# Side-chain changes in a minibinder against a DUF2513 protein

The target was a DUF2513 domain-containing protein from Bacilli.

Target sequence: MKQLTIGESFSGFLSSLKIRNMGNMTHKEIYEYIFEDFLSDVVAYLGPYTLDRLVNEGIIDGNIYDISKSINDEIFDMINGAEWNVCSVKKSKRWNKIFDDLSKLDNLIHEKWTDEEIEYLKTM

Starting binder: PSPLIREMIRAIREADLHDPLDVARVRNLATQALESSDPDDQEDGMSDFVGYWARVKAAREARR

Predicted starting complex, target first:
Amino acid sequence: MKQLTIGESFSGFLSSLKIRNMGNMTHKEIYEYIFEDFLSDVVAYLGPYTLDRLVNEGIIDGNIYDISKSINDEIFDMINGAEWNVCSVKKSKRWNKIFDDLSKLDNLIHEKWTDEEIEYLKTM
Amino acid sequence: PSPLIREMIRAIREADLHDPLDVARVRNLATQALESSDPDDQEDGMSDFVGYWARVKAAREARR
Repeated sequence: MKQLTIGESFSGFLSSLKIRNMGNMTHKEIYEYIFEDFLSDVVAYLGPYTLDRLVNEGIIDGNIYDISKSINDEIFDMINGAEWNVCSVKKSKRWNKIFDDLSKLDNLIHEKWTDEEIEYLKTM
Repeated sequence: PSPLIREMIRAIREADLHDPLDVARVRNLATQALESSDPDDQEDGMSDFVGYWARVKAAREARR
């Protein structure tokens, strides 16, 4: 299996931080978006394989790593629990914290790197 | 590699990138691998899953 480039890993990490507005989505659309697509992003791009690669290249620092890991840990703690449902995704404080932390990660990346540097890092 | 990792790799090989049931099967195996206590098998298996998920996302983008 061909390994991703570091730029592809960074692109995946960045895309995982962008949560779409769910206000106009149906129940089925939110389920597929969060419990299928976002969960896969968390497993792939907010897990130790991707995070370790990005830290080793200096693309993310320890603070960004720790917040990313905390999101991953929180998601895995929630799986099949009382808030593992679409209604909770829309209303729960635990889910709101996750989404707020994703936004915080996006802000930290843009504090660390200019837009031009981000585009270059995606090509590495 | 562990039996879990070998099963995940087989599931990736057999998966239709456009079939949501195949995607769910591979993701569920990857989730179990992350919950496993064997870090060497976790790291190898996660590389395969990350590559797979990147291909699924690329295929979905191409269909739009």

Every judgment of binding here came from a prediction, and the structures too were computed rather than measured.

## 1. K57L

K57L, in the binder's third helix, was predicted to weaken binding severely. The lysine had formed a salt bridge with target D41 and a hydrogen bond to target S15, and a leucine side chain can make neither. The variant could not be placed reliably on the target, so blaming the loss of those polar links was an inference.

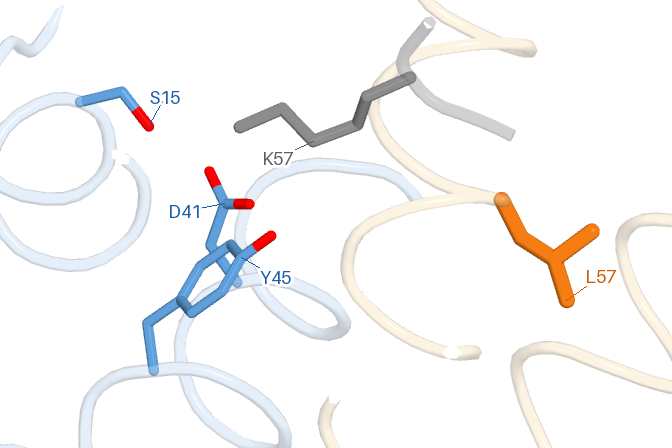
K57L laid onto the earlier design's pose near target S15, D41 and Y45, with the old side chain gray, the new one orange and target residues blue. The close-ups each come from a single predicted structure, whose polar contacts are dashed; the text follows the consensus of the predictions, so the two can differ.

## 2. K57V

Valine at the same position, K57V, was also expected to hurt badly. Again no trustworthy arrangement of the complex emerged. Two hydrophobic residues of different shape had fared alike, suggesting that the site needed lysine's reach and charge to meet target D41. The starting design remained the baseline.

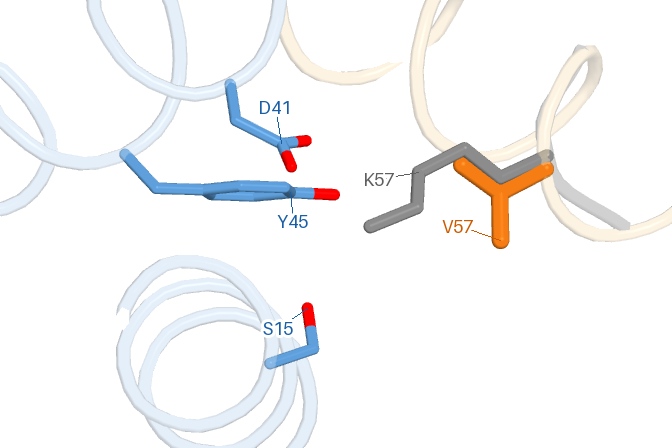
K57V overlaid on the earlier design's pose, with target S15, D41 and Y45.

## 3. V23H

In the second helix, V23H was predicted to strengthen binding greatly, and it became the baseline. Neither valine nor histidine held a consistent contact with the target. The differences lay elsewhere: binder R27 gained a hydrogen bond to the backbone of target E36, binder S47 gained one to target Y49, and binder L34 left target P48. The histidine may have helped indirectly, by altering how the helix sat, but its own contacts did not explain the gain.

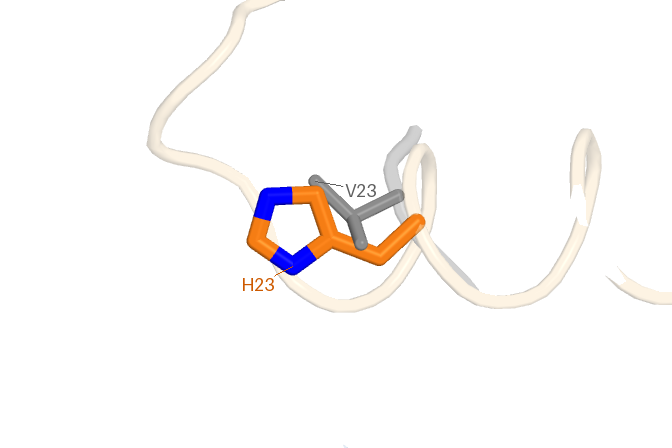
V23H, with no target residue near enough to be drawn.

## 4. E43S

A large loss of binding was predicted for E43S, in the third helix. The glutamate had rested against target Y49, whereas serine found no lasting partner, probably because it was too short to reach the ring. Farther off, binder R27 lost its hydrogen bonds to target S40 and the E36 backbone. New contacts from binder T31 and L34 to target F76 and V43 apparently did not compensate.

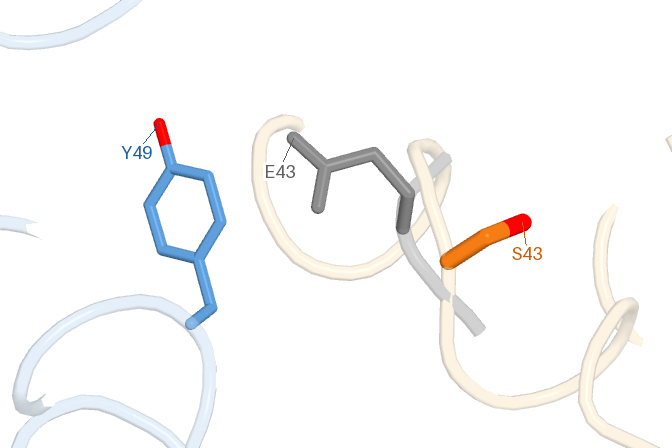
E43S beside target Y49.

## 5. A30S

A30S added just a hydroxyl to the second helix, yet it was expected to hurt considerably. Both alanine and serine only grazed target V43. Binder M46 lost its contact with that valine and binder S47 its hydrogen bond to target Y49, while binder T31 met target F76. A polar group may have been unwelcome beside a hydrophobic surface, though so faint a contact hardly accounted for the size of the effect.

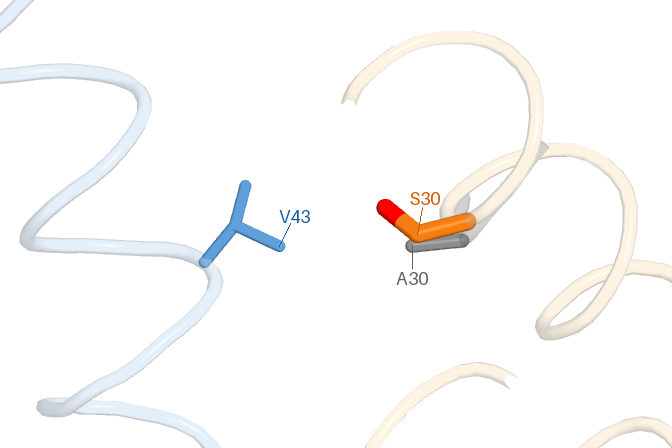
A30S next to target V43.

## 6. R27K

R27K, also in the second helix, was predicted to weaken binding sharply. Arginine had hydrogen-bonded to target S40 and the E36 backbone while lying along L39, S40 and V43. Lysine touched target E36 and L39 and formed a salt bridge with E36, but gave up both hydrogen bonds. Binder W53 and A54 also lost contact with target A44 and L4, respectively. Positive charge alone seemed a poor substitute for arginine's longer side chain and its several hydrogen-bond donors.

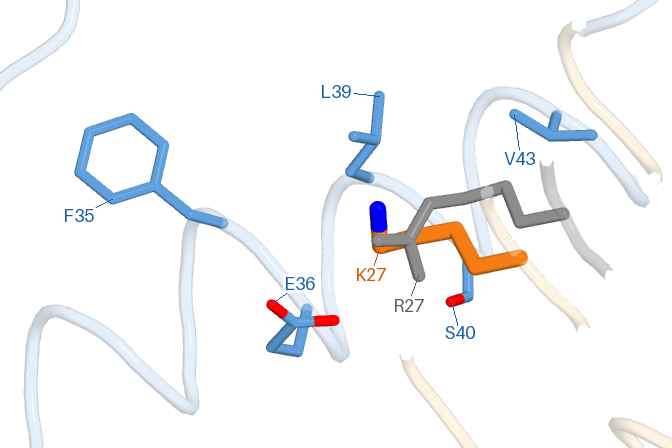
R27K among target F35, E36, L39, S40 and V43.

## 7. R27G

Removing that side chain with R27G was expected to hurt greatly as well. Glycine kept none of arginine's contacts, and its flexibility may also have loosened the helix. Binder E43 came away from target Y49. As in the lysine variant, binder H23 picked up a hydrogen bond to target S40, which did not rescue the design.

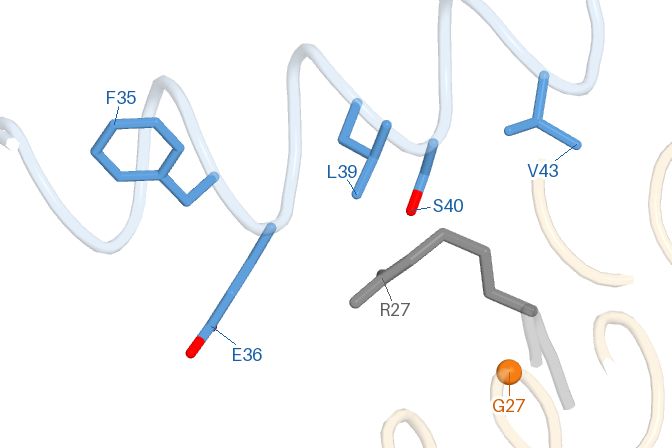
R27G with target F35, E36, L39, S40 and V43.

## 8. M46L

M46L, in the third helix, was expected to help, and it joined V23H in the baseline. Methionine had nestled against target V43 and Y49, and leucine kept both while adding P48. Its branched, less flexible side chain plausibly fitted this hydrophobic patch better. The gain came even though binder E43 and S47 lost their links to target Y49 and binder R27 lost touch with target V43.

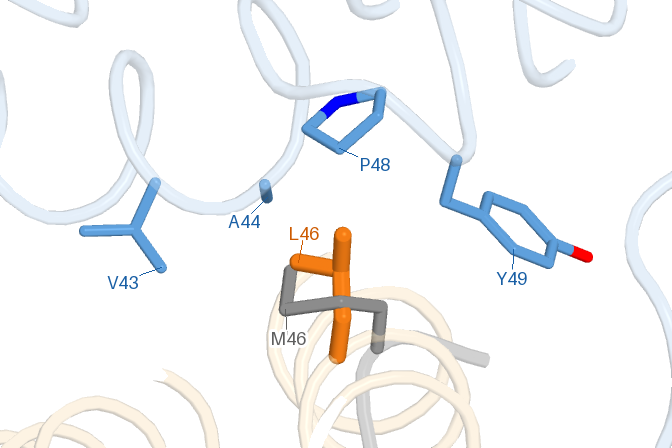
M46L facing target V43, A44, P48 and Y49.

## 9. A54I

Binding was predicted to weaken drastically with A54I, farther along the third helix. Alanine's methyl group had sat against target L4. The isoleucine variant had no dependable placement, so its contacts could not be read. The likeliest interpretation was that the two proteins approached too closely here to admit a bulky, branched residue.

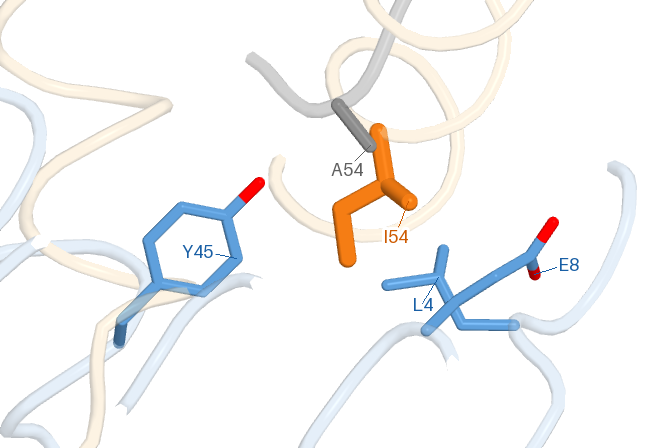
A54I laid onto the earlier design's pose, near target L4, E8 and Y45.

## 10. F49L

F49L, in the middle of the third helix, was expected to do substantial harm. The phenylalanine ring had covered target S40, V43 and A44, and leucine held on to none of them. The binder shifted, bringing its own P3 and L4 against target F76 and its E7 against target I79, while its R27 lost the hydrogen bonds to target E36 and S40. The broad ring appeared to help seat the binder in a way that a smaller hydrophobic group could not.

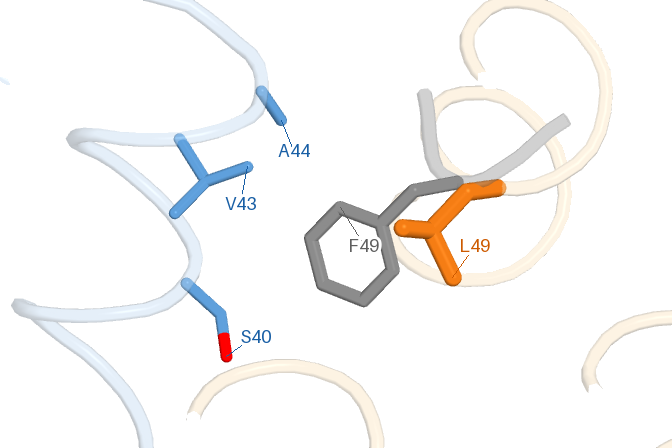
F49L with target S40, V43 and A44.

## 11. W53Y

Exchanging one aromatic for another in the third helix, W53Y, was predicted to weaken binding markedly. Tyrosine preserved the hydrogen bond to target D41 and the contacts with S40, A44 and Y45, but leaned on D41 in place of D37. Around it, binder K57 lost its salt bridge with target D41, and binder L46 and A54 parted from target V43 and L4. Tryptophan's larger ring system may have set the spacing that these neighbors needed.

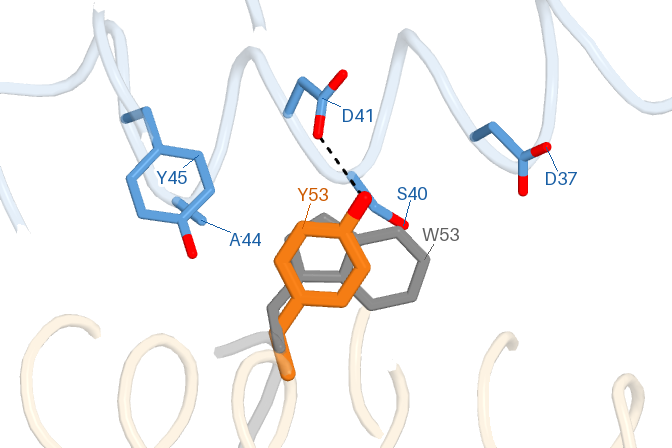
W53Y among target D37, S40, D41, A44 and Y45.

## 12. V50W

V50W, on the same helix, was expected to hurt severely. Valine had fitted between target L4, A44 and Y49, but with tryptophan there was no convincing model of the complex. As with A54I, crowding was a reasonable guess, since a space suited to valine would be unlikely to hold an indole ring.

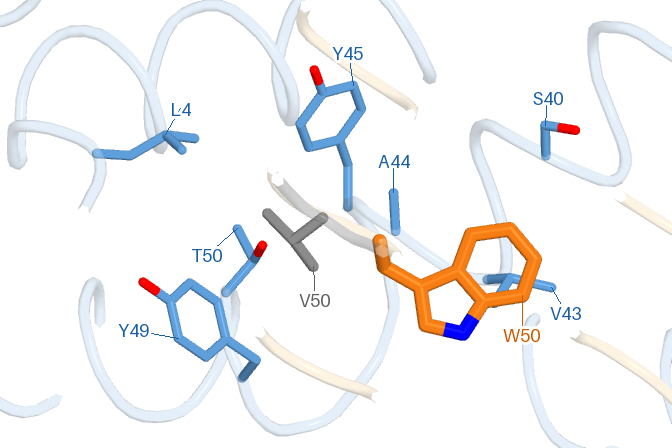
V50W overlaid on the earlier design's pose, with target residues including L4, A44, Y45 and Y49.

## 13. D48L

D48L, another third-helix change, was predicted to strengthen binding and was carried forward with V23H and M46L. Aspartate had only brushed target M1, whereas leucine settled against it, a more natural partner for a nonpolar methionine.

The binder also shifted. Its H23 now touched and hydrogen-bonded to target E36, and its R27 gained a salt bridge with the same glutamate. In exchange, binder R27 lay less closely against target S40, and binder L46 left target V43 and P48. The benefit could have come from the new hydrophobic contact, the new seating or both.

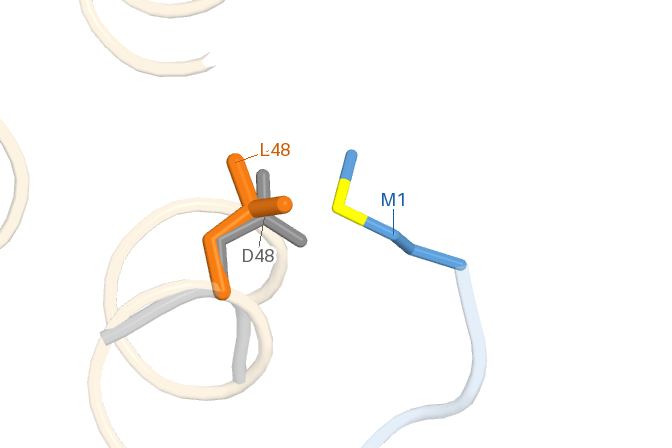
D48L beside target M1, with the old binder laid onto the new pose.

## 14. E43P

E43P was predicted to leave binding essentially unchanged, so the baseline kept its glutamate. Proline lost the glutamate's hydrogen bond to target Q3 but stayed against both Q3 and Y49. Taken with E43S, this suggested that covering the tyrosine mattered more than carrying a charge. The position lay near the start of the third helix, where proline is most easily accommodated.

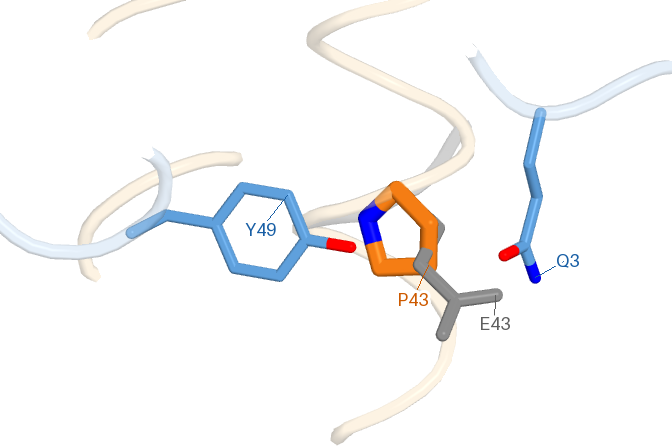
E43P with target Q3 and Y49.

## 15. R27K

Tried again on the newer baseline, R27K was expected to hurt, though less than in round 6. This time lysine kept the salt bridge with target E36, hydrogen-bonded to the backbone of F35 and E36, and lay against L39 and S40. It still lacked arginine's hydrogen bond to target S40 and its reach to V43, a plausible reason for both lysine results. Added contacts from binder F49 and W53 did not make up the difference, and arginine stayed.

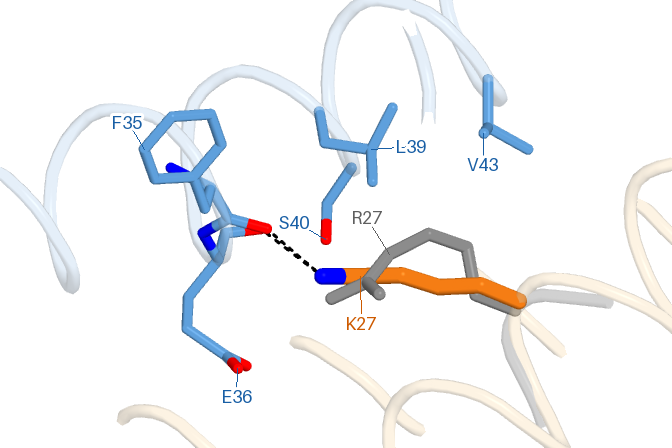
R27K alongside target F35, E36, L39, S40 and V43.

## 16. Q42E

Weaker binding was predicted for Q42E, early in the third helix. Glutamine had leaned on target Y49, but the similarly shaped glutamate made no persistent contact. Binder E43 also lost its hydrogen bond to target Q3, and binder K57 its contact with target D37. Another negative charge beside binder E43 and D44 may have disturbed this already acidic stretch.

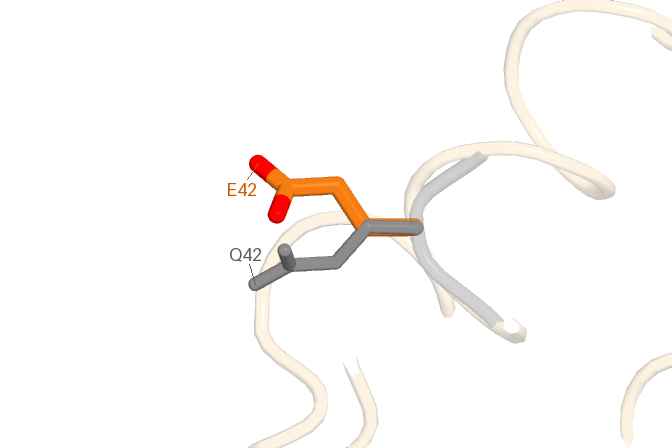
Q42E with the old binder laid onto the new pose and no target residue close enough to draw.

## 17. R60N

R60N, toward the end of the third helix, was predicted to weaken binding greatly. Arginine had lain against target E32 and formed salt bridges with both E32 and D37. Asparagine, short and neutral, merely skimmed target E36 and S40. The binder moved, and its H23 and R27 lost their hydrogen bonds to target E36. The arginine therefore seemed to tether this end of the binder to the target's acidic surface.

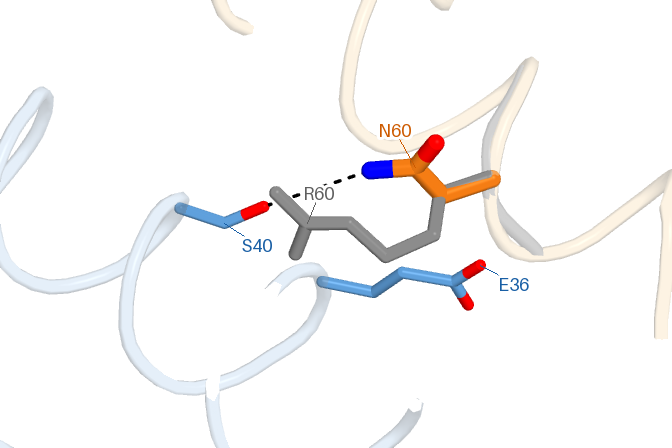
R60N near target E36 and S40, with the old binder laid onto the new pose.

## 18. L48I

L48I was expected neither to help nor to hurt appreciably, and leucine was retained. Isoleucine met target M1 as leucine had, with no contacts gained or lost elsewhere. This third-helix position appeared to favor hydrophobic bulk over the original aspartate without caring where the side chain branched.

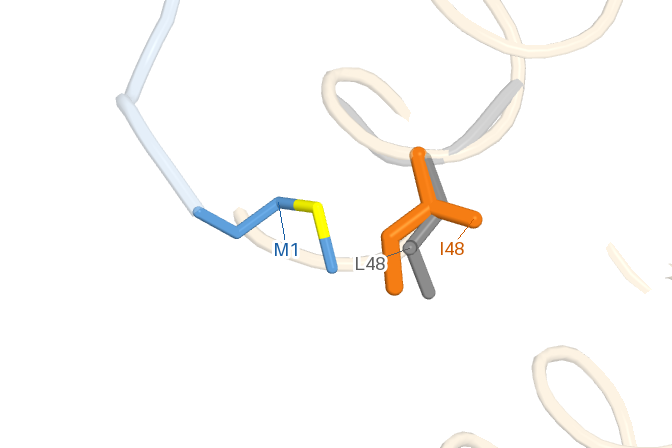
L48I next to target M1.

## 19. P20L

For P20L, early in the second helix, predicted binding stayed about level, and the baseline was unchanged. Proline had made only glancing contact with target Y31 and E36. Leucine sat more fully against E36, while binder K57 lost touch with target D37. Setting a hydrocarbon against a charged glutamate probably offered little.

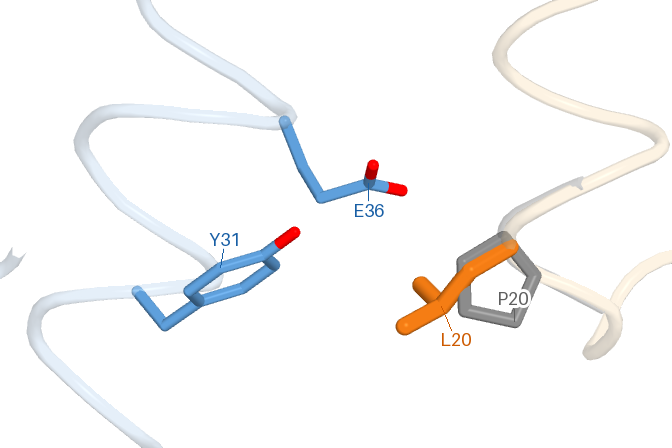
P20L with target Y31 and E36.

## What the predictions favored

The best design was the baseline from round 13, carrying V23H, M46L and D48L. It was predicted to bind far more strongly than the start, and its interface was modelled with confidence.

Final binder: PSPLIREMIRAIREADLHDPLDHARVRNLATQALESSDPDDQEDGLSLFVGYWARVKAAREARR

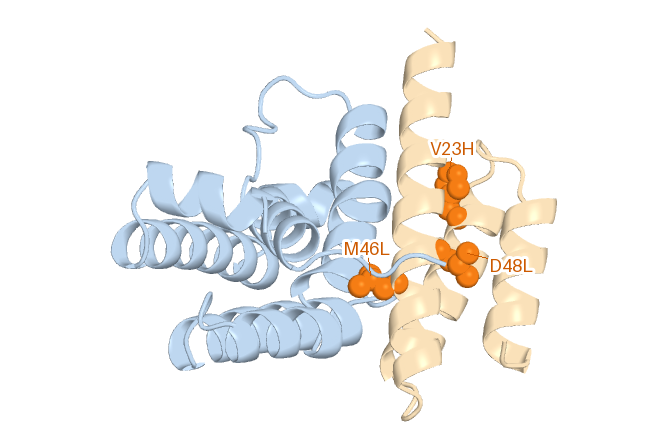
The whole final complex, with the target pale blue, the binder pale orange and the side chains that differ from the start as orange spheres.

Along the target's acidic stretch of E32, E36, D37 and D41, the predictions favored long, positively charged side chains: arginine at binder positions 27 and 60, and lysine at 57. Shorter, neutral replacements were all expected to hurt badly, and even lysine fell short at 27. Histidine was strongly preferred to valine at binder position 23, although its advantage appeared before it made any contact with target E36.

In the center, around target S40, the predictions called for the large rings of binder F49 and W53, with compact residues beside them at 50 and 54. Toward target M1, L4 and Y49, they favored leucine at binder position 46 and leucine or isoleucine at 48. Contact with target Y49 also seemed worth preserving through glutamine at binder position 42 and either glutamate or proline at 43.

The changes to avoid in the binder were shrinking the central aromatics, enlarging their small neighbors, stripping the basic side chains, and placing serine at 30 or 43 or glutamate at 42.